User: My target is a DUF4176 domain-containing protein: MVMNKKIEQLLPIGTVVRIKGAKKRIMIHGIMIKIGDTNYDYAGVLYPEGLLGTESQIAFQAEDIDKIDFIGFIDAERQAFIAEQVIKQESEESNE

The starting binder is a nanobody: QVQLVETGGGLVQAGGSLRLSCAASGRDFSGYAMAWFRQAPGTEREFVALIDADGRTNYADSVKGRFVISRDNDKNMAYLQMNSLKSEDTAIYYCGASLVPRPDYFGKGPLGVYWGQGTQVTVSS

The two are predicted to dock like this:
Amino acid sequence: MVMNKKIEQLLPIGTVVRIKGAKKRIMIHGIMIKIGDTNYDYAGVLYPEGLLGTESQIAFQAEDIDKIDFIGFIDAERQAFIAEQVIKQESEESNE
Amino acid sequence: QVQLVETGGGLVQAGGSLRLSCAASGRDFSGYAMAWFRQAPGTEREFVALIDADGRTNYADSVKGRFVISRDNDKNMAYLQMNSLKSEDTAIYYCGASLVPRPDYFGKGPLGVYWGQGTQVTVSS
């Protein structure tokens, strides 16, 4: 239940955020990222630099976000993708 | 291009003090968290201290009250004052930088963490 709600609350890629305790902004370019044994809500790149052929990607969690400066593009295709992910998670966790 | 360089390590008697410095270059790190980790032979790298971009600090329980992390953003530097040193403090000390000011982000996994090459601290009894 909480994890399904968490997926539905993920910000769209292209969203620009500020991180608690940091003074650079990040543009989200990935969601639901697994690195090693750890799942992360987001991956992003430094704003405004982007991914200019250098290693500037950062993985982080929703609770690391201090402020949202811009919300990325949301359309039917994006919402369908999110809905599919919620359904997959529910079928995997249906032993209540 | 981006480089973190630790200095100030060495041999010290138990009960003594050392001050480590981390000189950063190739990027302004004033917006980043700076951290110290350490690694003794045969162990995983462990968290020591962190200071975020706002100056808030976080310490491992094993060093609280003995170690003080600080930074000088004008000089792109971080420091670790180590007091009341114990033999178990013997390790290679690494300076790290990350935009996300959480100790678990400096370990395995997260992207965008910068590390120095380390400086040896040896505490003799």

How does it sit on the target?

Model: The structures and binding outcomes here are all computed predictions, not measurements. Numbering is sequential along each chain, without an antibody scheme.

Gly31 in CDR1 and Ala53 in CDR2 form backbone hydrogen bonds with a target loop, at Lys23 and Gly21 respectively. In CDR3, Leu99 rests against target Ala22, Lys24 and Ile26, while Arg102 forms a salt bridge with target Asp64. Binder Tyr105 lies against target Tyr40, Ala59 and Phe60, and binder Gly112 pairs backbones with target Gln57.

User: Would you keep the binder mutation D54E or drop it?

Model: Either way; predicted binding hardly shifts. In CDR2, Asp54 grazes target Gly21 and Lys23. The longer glutamate settles against Gly21, and binder Tyr114 gains a hydrogen bond to the target's Glu55 backbone, without evident benefit. The starting sequence remains the working design.

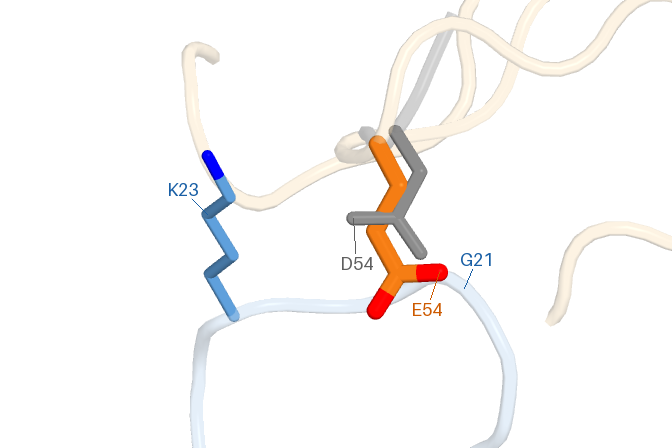
D54E beside target Gly21 and Lys23, with the old side chain gray, the new one orange and target residues blue. Each close-up shows one of several predicted models, with close polar atoms joined by dashes; the text counts only contacts that most of the models share.

User: Is P101G a good or bad idea for binding?

Model: A bad idea; predicted binding drops. Pro101 in CDR3 leans on target Lys20 and Gly21, and the glycine design has no reliable placement. Losing the ring may cost both contact and loop stiffness, so proline stays.

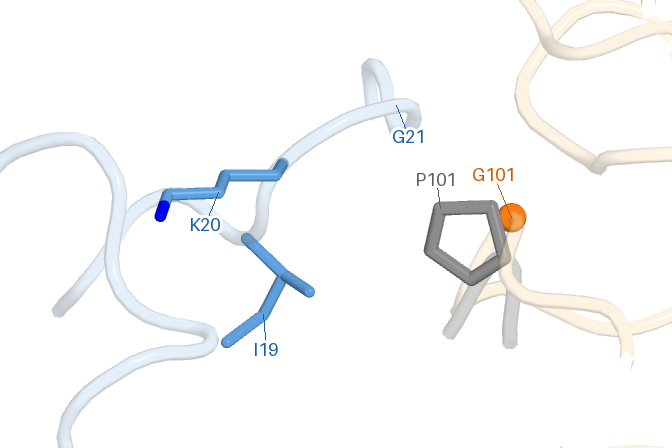
P101G near target Ile19, Lys20 and Gly21.

User: With L99I, would the complex be more or less stable?

Model: More stable, by prediction. This CDR3 side chain keeps target Lys24 but trades Ala22 and Ile26 for Ile19, Leu46 and Ile58. Branching nearer the backbone may suit that hydrophobic patch in this setting. L99I enters the working design.

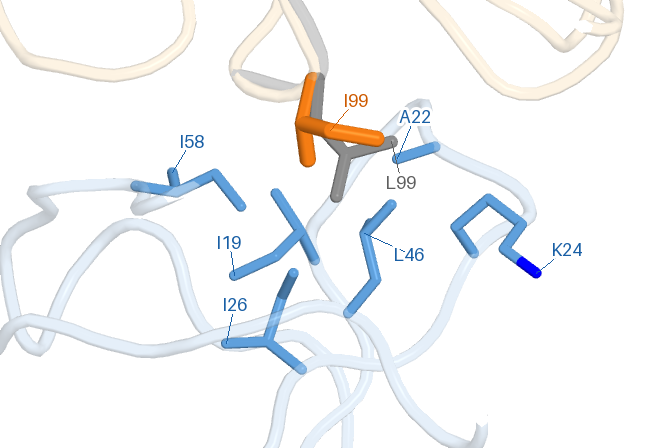
L99I among target Ile19, Ala22, Lys24, Ile26, Leu46 and Ile58.

User: Would you keep Y32S?

Model: Drop it; predicted binding suffers badly. Tyr32 in CDR1 only brushes target Leu46, yet the serine design cannot be placed with confidence. So light a contact doesn't explain the loss; perhaps the aromatic ring supports the binder's own loops.

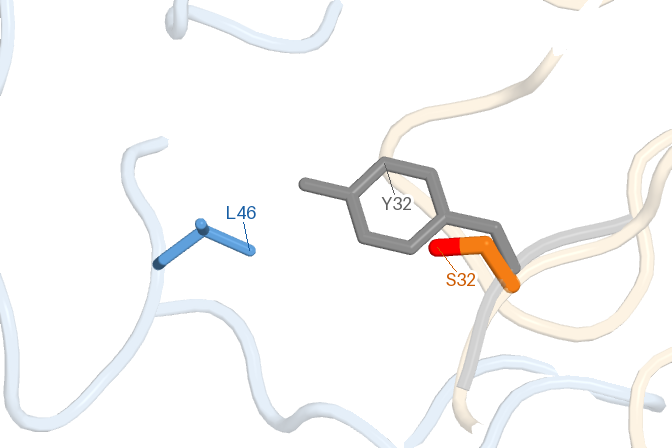
Y32S overlaid on the earlier design's pose, near target Leu46.

User: And V100I, good idea or bad?

Model: Good; predicted affinity rises. Val100 in CDR3 skims target Ile19, Ile58, Ala59, Phe60 and Asp64, whereas isoleucine presses against all but Ala59. Its extra carbon probably fills a largely hydrophobic gap. Binder Pro101, Arg102 and Tyr105 lose contacts with target Lys20, Glu63 and Phe60 respectively, but V100I carries forward.

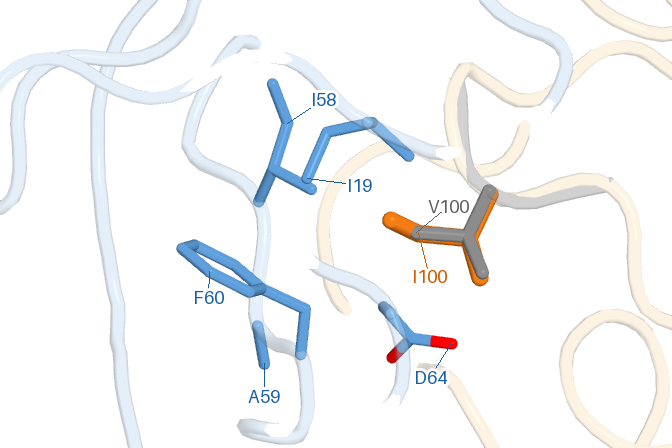
V100I among target Ile19, Ile58, Ala59, Phe60 and Asp64.

User: Would P101A/P110G/L111W make the complex more or less stable?

Model: More stable in the model, so these CDR3 mutations all join the working design. Binder Ala101 touches target Gly21 as proline did, while Gly110 gives up proline's contact with target Ile35. Trp111 keeps leucine's contacts with target Ile35, Gln57, Ile58 and Ala59, and its larger ring also reaches Ile33. Meanwhile, binder Ile99 gains target Ile26, and binder Ile100 loses target Ile19. The loop may be settling differently, but no single mutation can take the credit.

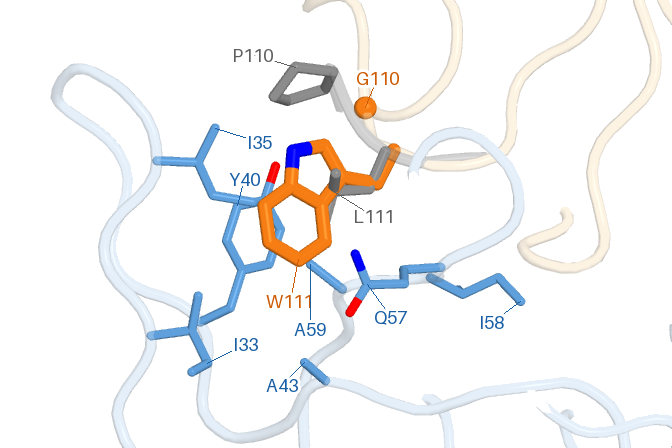
L111W and P110G with target Ile33, Ile35, Gln57, Ile58 and Ala59.

User: Keep or drop R27W/Y32R/I99V?

Model: Drop it; predicted binding is far weaker, with no dependable pose. In CDR1, Arg27 only grazes target Leu46 and Leu52, and Tyr32 grazes target Lys24 and Leu46. Binder Ile99 nestles against target Ile19, Lys24, Ile26 and Leu46. Valine may underfill that patch, and the new arginine may repel target Lys24, but the effects cannot be separated.

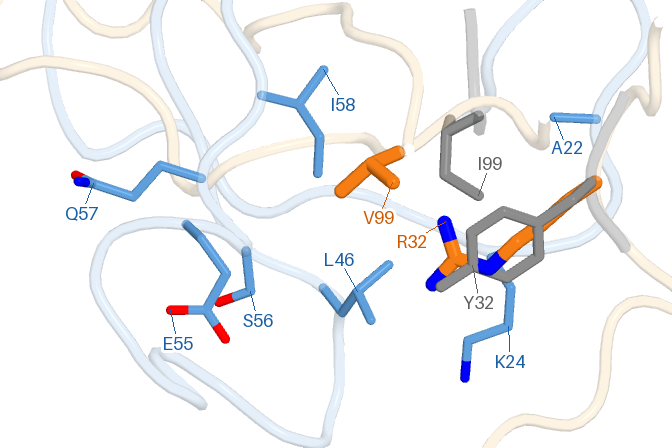
I99V and Y32R overlaid on the earlier pose, near target Ala22, Lys24, Leu46 and Ile58.

User: Is Y32H/D52N/D54N a good idea?

Model: No; expected binding falls sharply, and the design is set aside. Binder Asp52 rests on target Gly21, while binder Tyr32 and Asp54 touch the target only lightly. The new contacts are uncertain because no convincing pose emerges. Replacing tyrosine, or removing negative charges near the target's lysines, could be responsible.

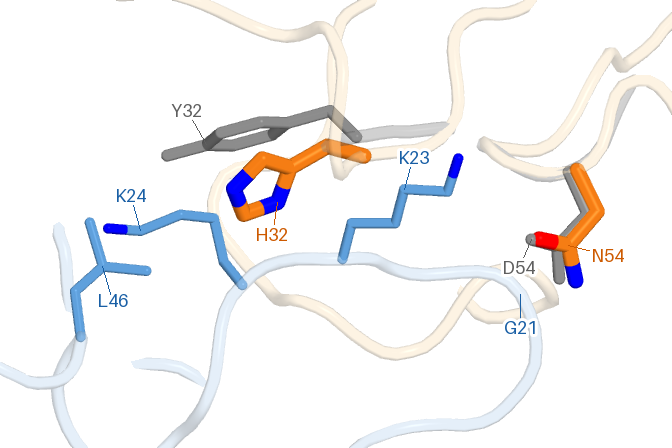
D54N and Y32H overlaid on the earlier pose, near target Gly21, Lys23, Lys24 and Leu46.

User: How stable would the complex be with D52T/I99T/A101S?

Model: Far less stable, by prediction, so the working design stands. Binder Thr52 and Ser101 preserve contact with target Gly21, and the serine adds a hydrogen bond to the target's Lys20 backbone. However, binder Thr99 retains only target Lys24, losing Ile19, Ile26 and Leu46. A small polar residue in that hydrophobic patch is a plausible cause, though it isn't isolated.

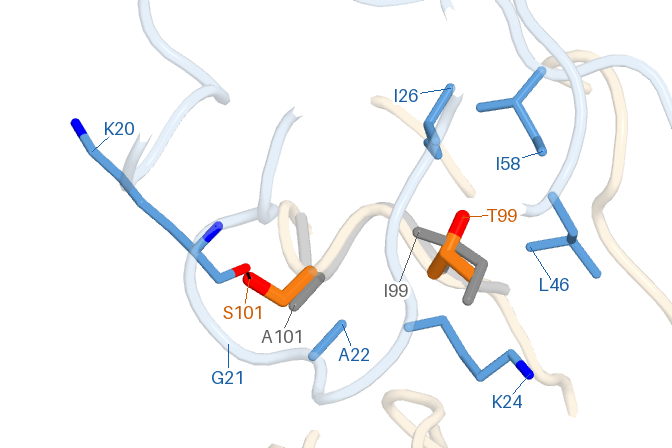
I99T and A101S with target Lys20, Gly21, Lys24, Ile26 and Leu46.

User: Would you keep D54N alone?

Model: Either way; predicted binding is about the same, and binder Asp54 stays. Neutral asparagine skims target Gly21 and Lys23 just as aspartate does. This suggests that the loss with Y32H/D52N/D54N involves the other mutations.

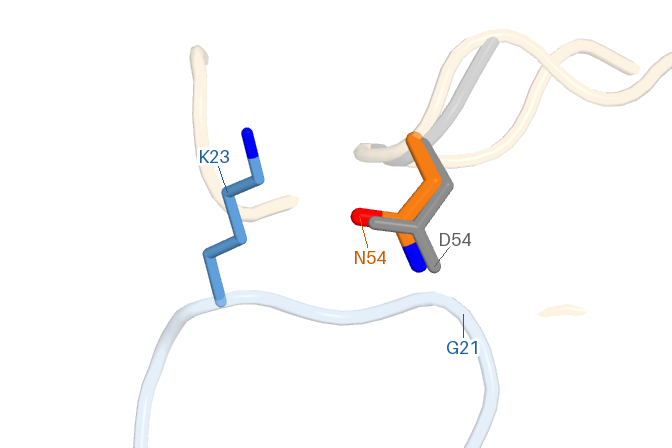
D54N beside target Gly21 and Lys23.

User: D54H: good idea or bad?

Model: Neither, really; modelled binding holds steady. Histidine's ring lies more closely against target Gly21 and Lys23 than aspartate does, and binder Trp111 gains target Ala43. The added contact brings no clear advantage, so aspartate remains.

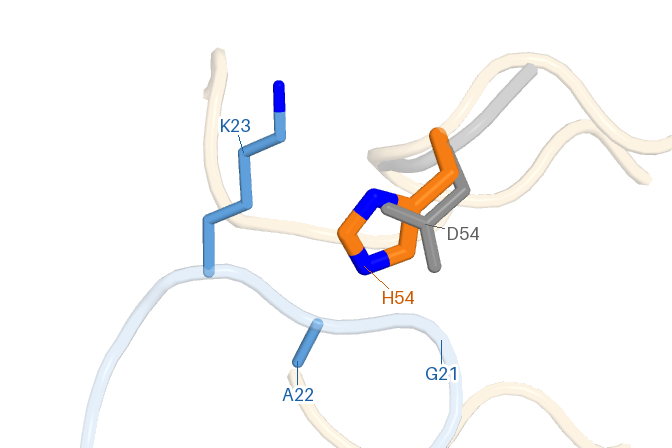
D54H beside target Gly21, Ala22 and Lys23.

User: If W111L went in, would stability rise or fall?

Model: The complex is predicted to be about equally stable. Leucine loses target Ile33 but still covers Ile35, Gln57, Ile58 and Ala59, while binder Ala101 slips off target Gly21. Tryptophan stays, though its extra bulk seems unnecessary for the gain from P101A/P110G/L111W.

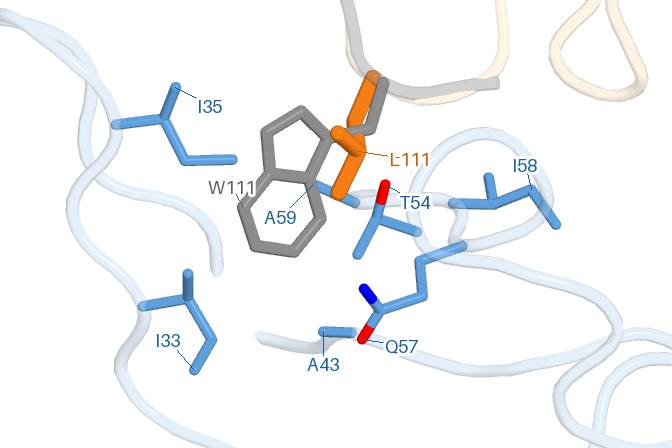
W111L with target Ile33, Ile35, Gln57, Ile58 and Ala59.

User: Is G31D one to keep or drop?

Model: Drop it; predicted binding suffers greatly. Gly31 in CDR1 makes a backbone hydrogen bond with target Lys23. Aspartate lies against target Lys23 and Lys24 but loses that bond. Although the charges look complementary, adding a side chain probably disturbs the close backbone approach.

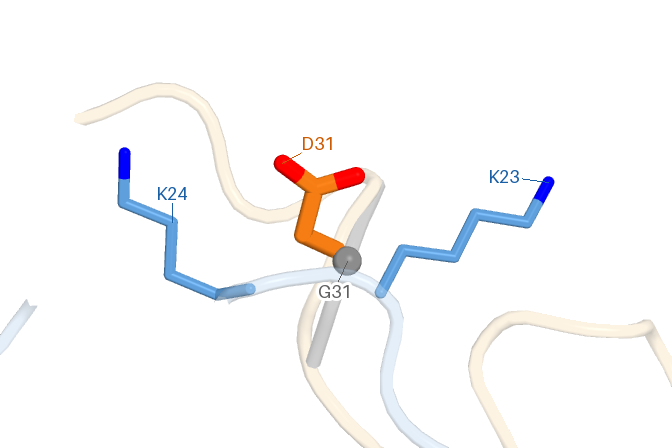
G31D beside target Lys23 and Lys24.

User: Would Y105K be good or bad for binding?

Model: Bad; computed affinity drops steeply, so tyrosine stays. In the working design, Tyr105 of CDR3 rests against target Tyr40 and Ala59 and hydrogen-bonds to the latter's backbone. Lysine makes no lasting contact. A flexible, charged chain seems a poor substitute for the flat ring and its hydroxyl.

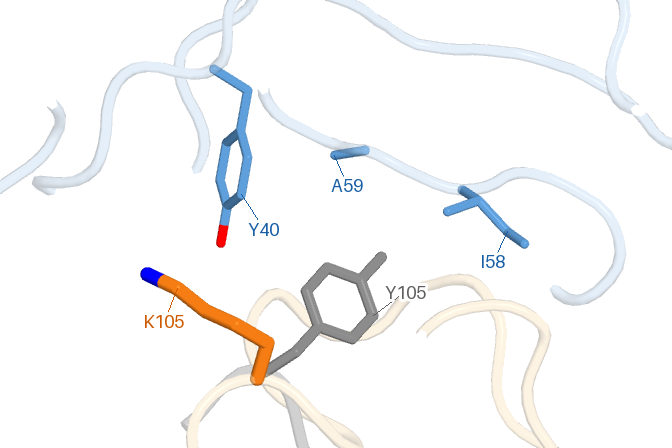
Y105K with target Tyr40, Ile58 and Ala59.

User: Would D54E make the current complex more or less stable?

Model: About equally stable in the model. Here glutamate, like aspartate, only brushes target Gly21 and Lys23, and binder Ala101 loses its contact with that glycine. Extra length again seems immaterial, and the working design is unchanged.

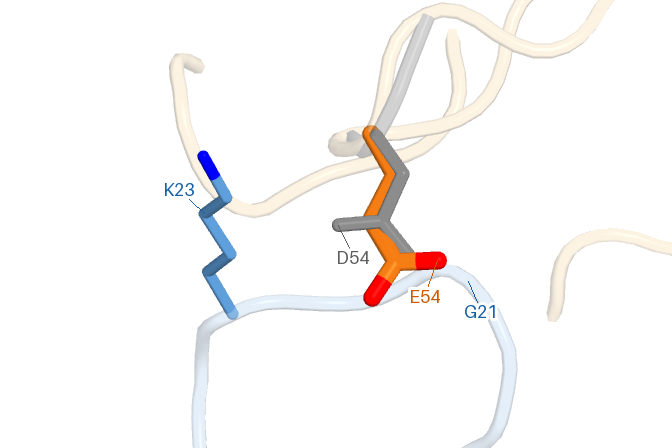
D54E near target Gly21 and Lys23.

User: Would you keep the reversal I99L?

Model: Either way; predicted binding barely moves, so binder Ile99 stays. Leucine holds target Lys24, Ile26 and Leu46 and swaps Ile19 for Ile58, while binder Ala101 loses target Gly21. Isoleucine's earlier advantage apparently depends on the surrounding loop, which has since changed.

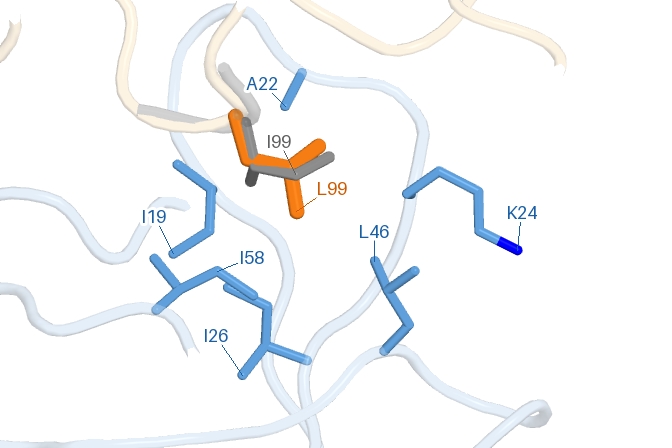
I99L among target Ile19, Lys24, Ile26, Leu46 and Ile58.

User: Is G112K a good or bad idea?

Model: Bad; predicted binding is far weaker, and glycine stays. Gly112 in CDR3 forms backbone hydrogen bonds with target Glu55 and Gln57, whereas the lysine design finds no trustworthy pose. A long side chain may crowd that pairing or disfavor the backbone shape it needs.

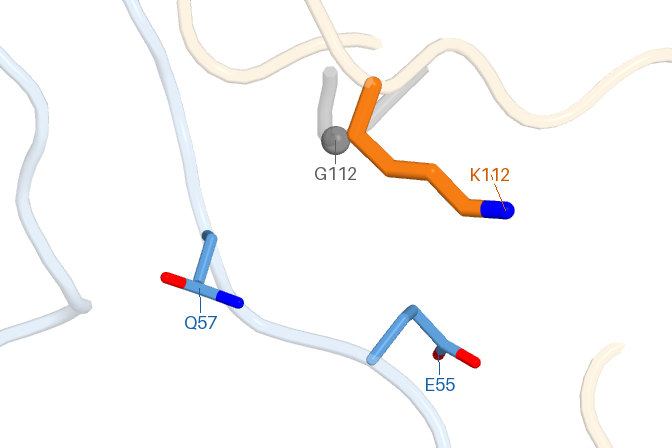
G112K beside target Glu55 and Gln57.

User: Which design comes out best overall?

Model: The one carrying L99I/V100I/P101A/P110G/L111W. It is predicted to bind far better than the start, with a confidently modelled interface.

Its sequence is: QVQLVETGGGLVQAGGSLRLSCAASGRDFSGYAMAWFRQAPGTEREFVALIDADGRTNYADSVKGRFVISRDNDKNMAYLQMNSLKSEDTAIYYCGASIIARPDYFGKGGWGVYWGQGTQVTVSS

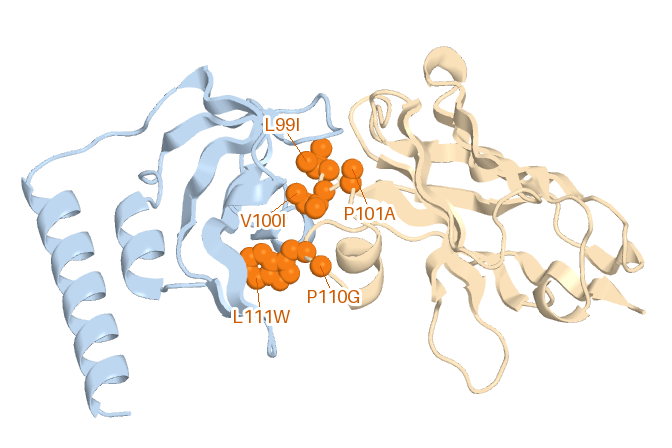
The whole final complex, with the target pale blue, the binder pale orange and side chains that differ from the start as orange spheres.

User: What does this target want from a binder?

Model: The predictions favor hydrophobic CDR3 side chains against the target's strands. That means isoleucine or leucine at binder position 99, facing target Ile26 and Leu46; isoleucine at 100, facing target Ile58 and Phe60; and tryptophan or leucine at 111, over target Ile35 and Gln57 through Ala59. Binder Ala101 and Gly110 are supported only as part of a combination.

They also favor keeping binder Tyr105 against target Tyr40 and Ala59, and glycine at binder positions 31 and 112, where the backbones meet. Binder Tyr32 appears important despite its light contact. The backbone bond from binder Ala53 to target Gly21 and the salt bridge from binder Arg102 to target Asp64 remain in the best design, though no mutation tests them. Binder position 54 tolerates glutamate, asparagine or histidine without clear gain.

On the binder, the predictions argue against adding charged side chains at 31 or 112, removing the aromatic rings at 32 or 105, replacing Pro101 with glycine and, less certainly, putting a smaller or polar residue at 99.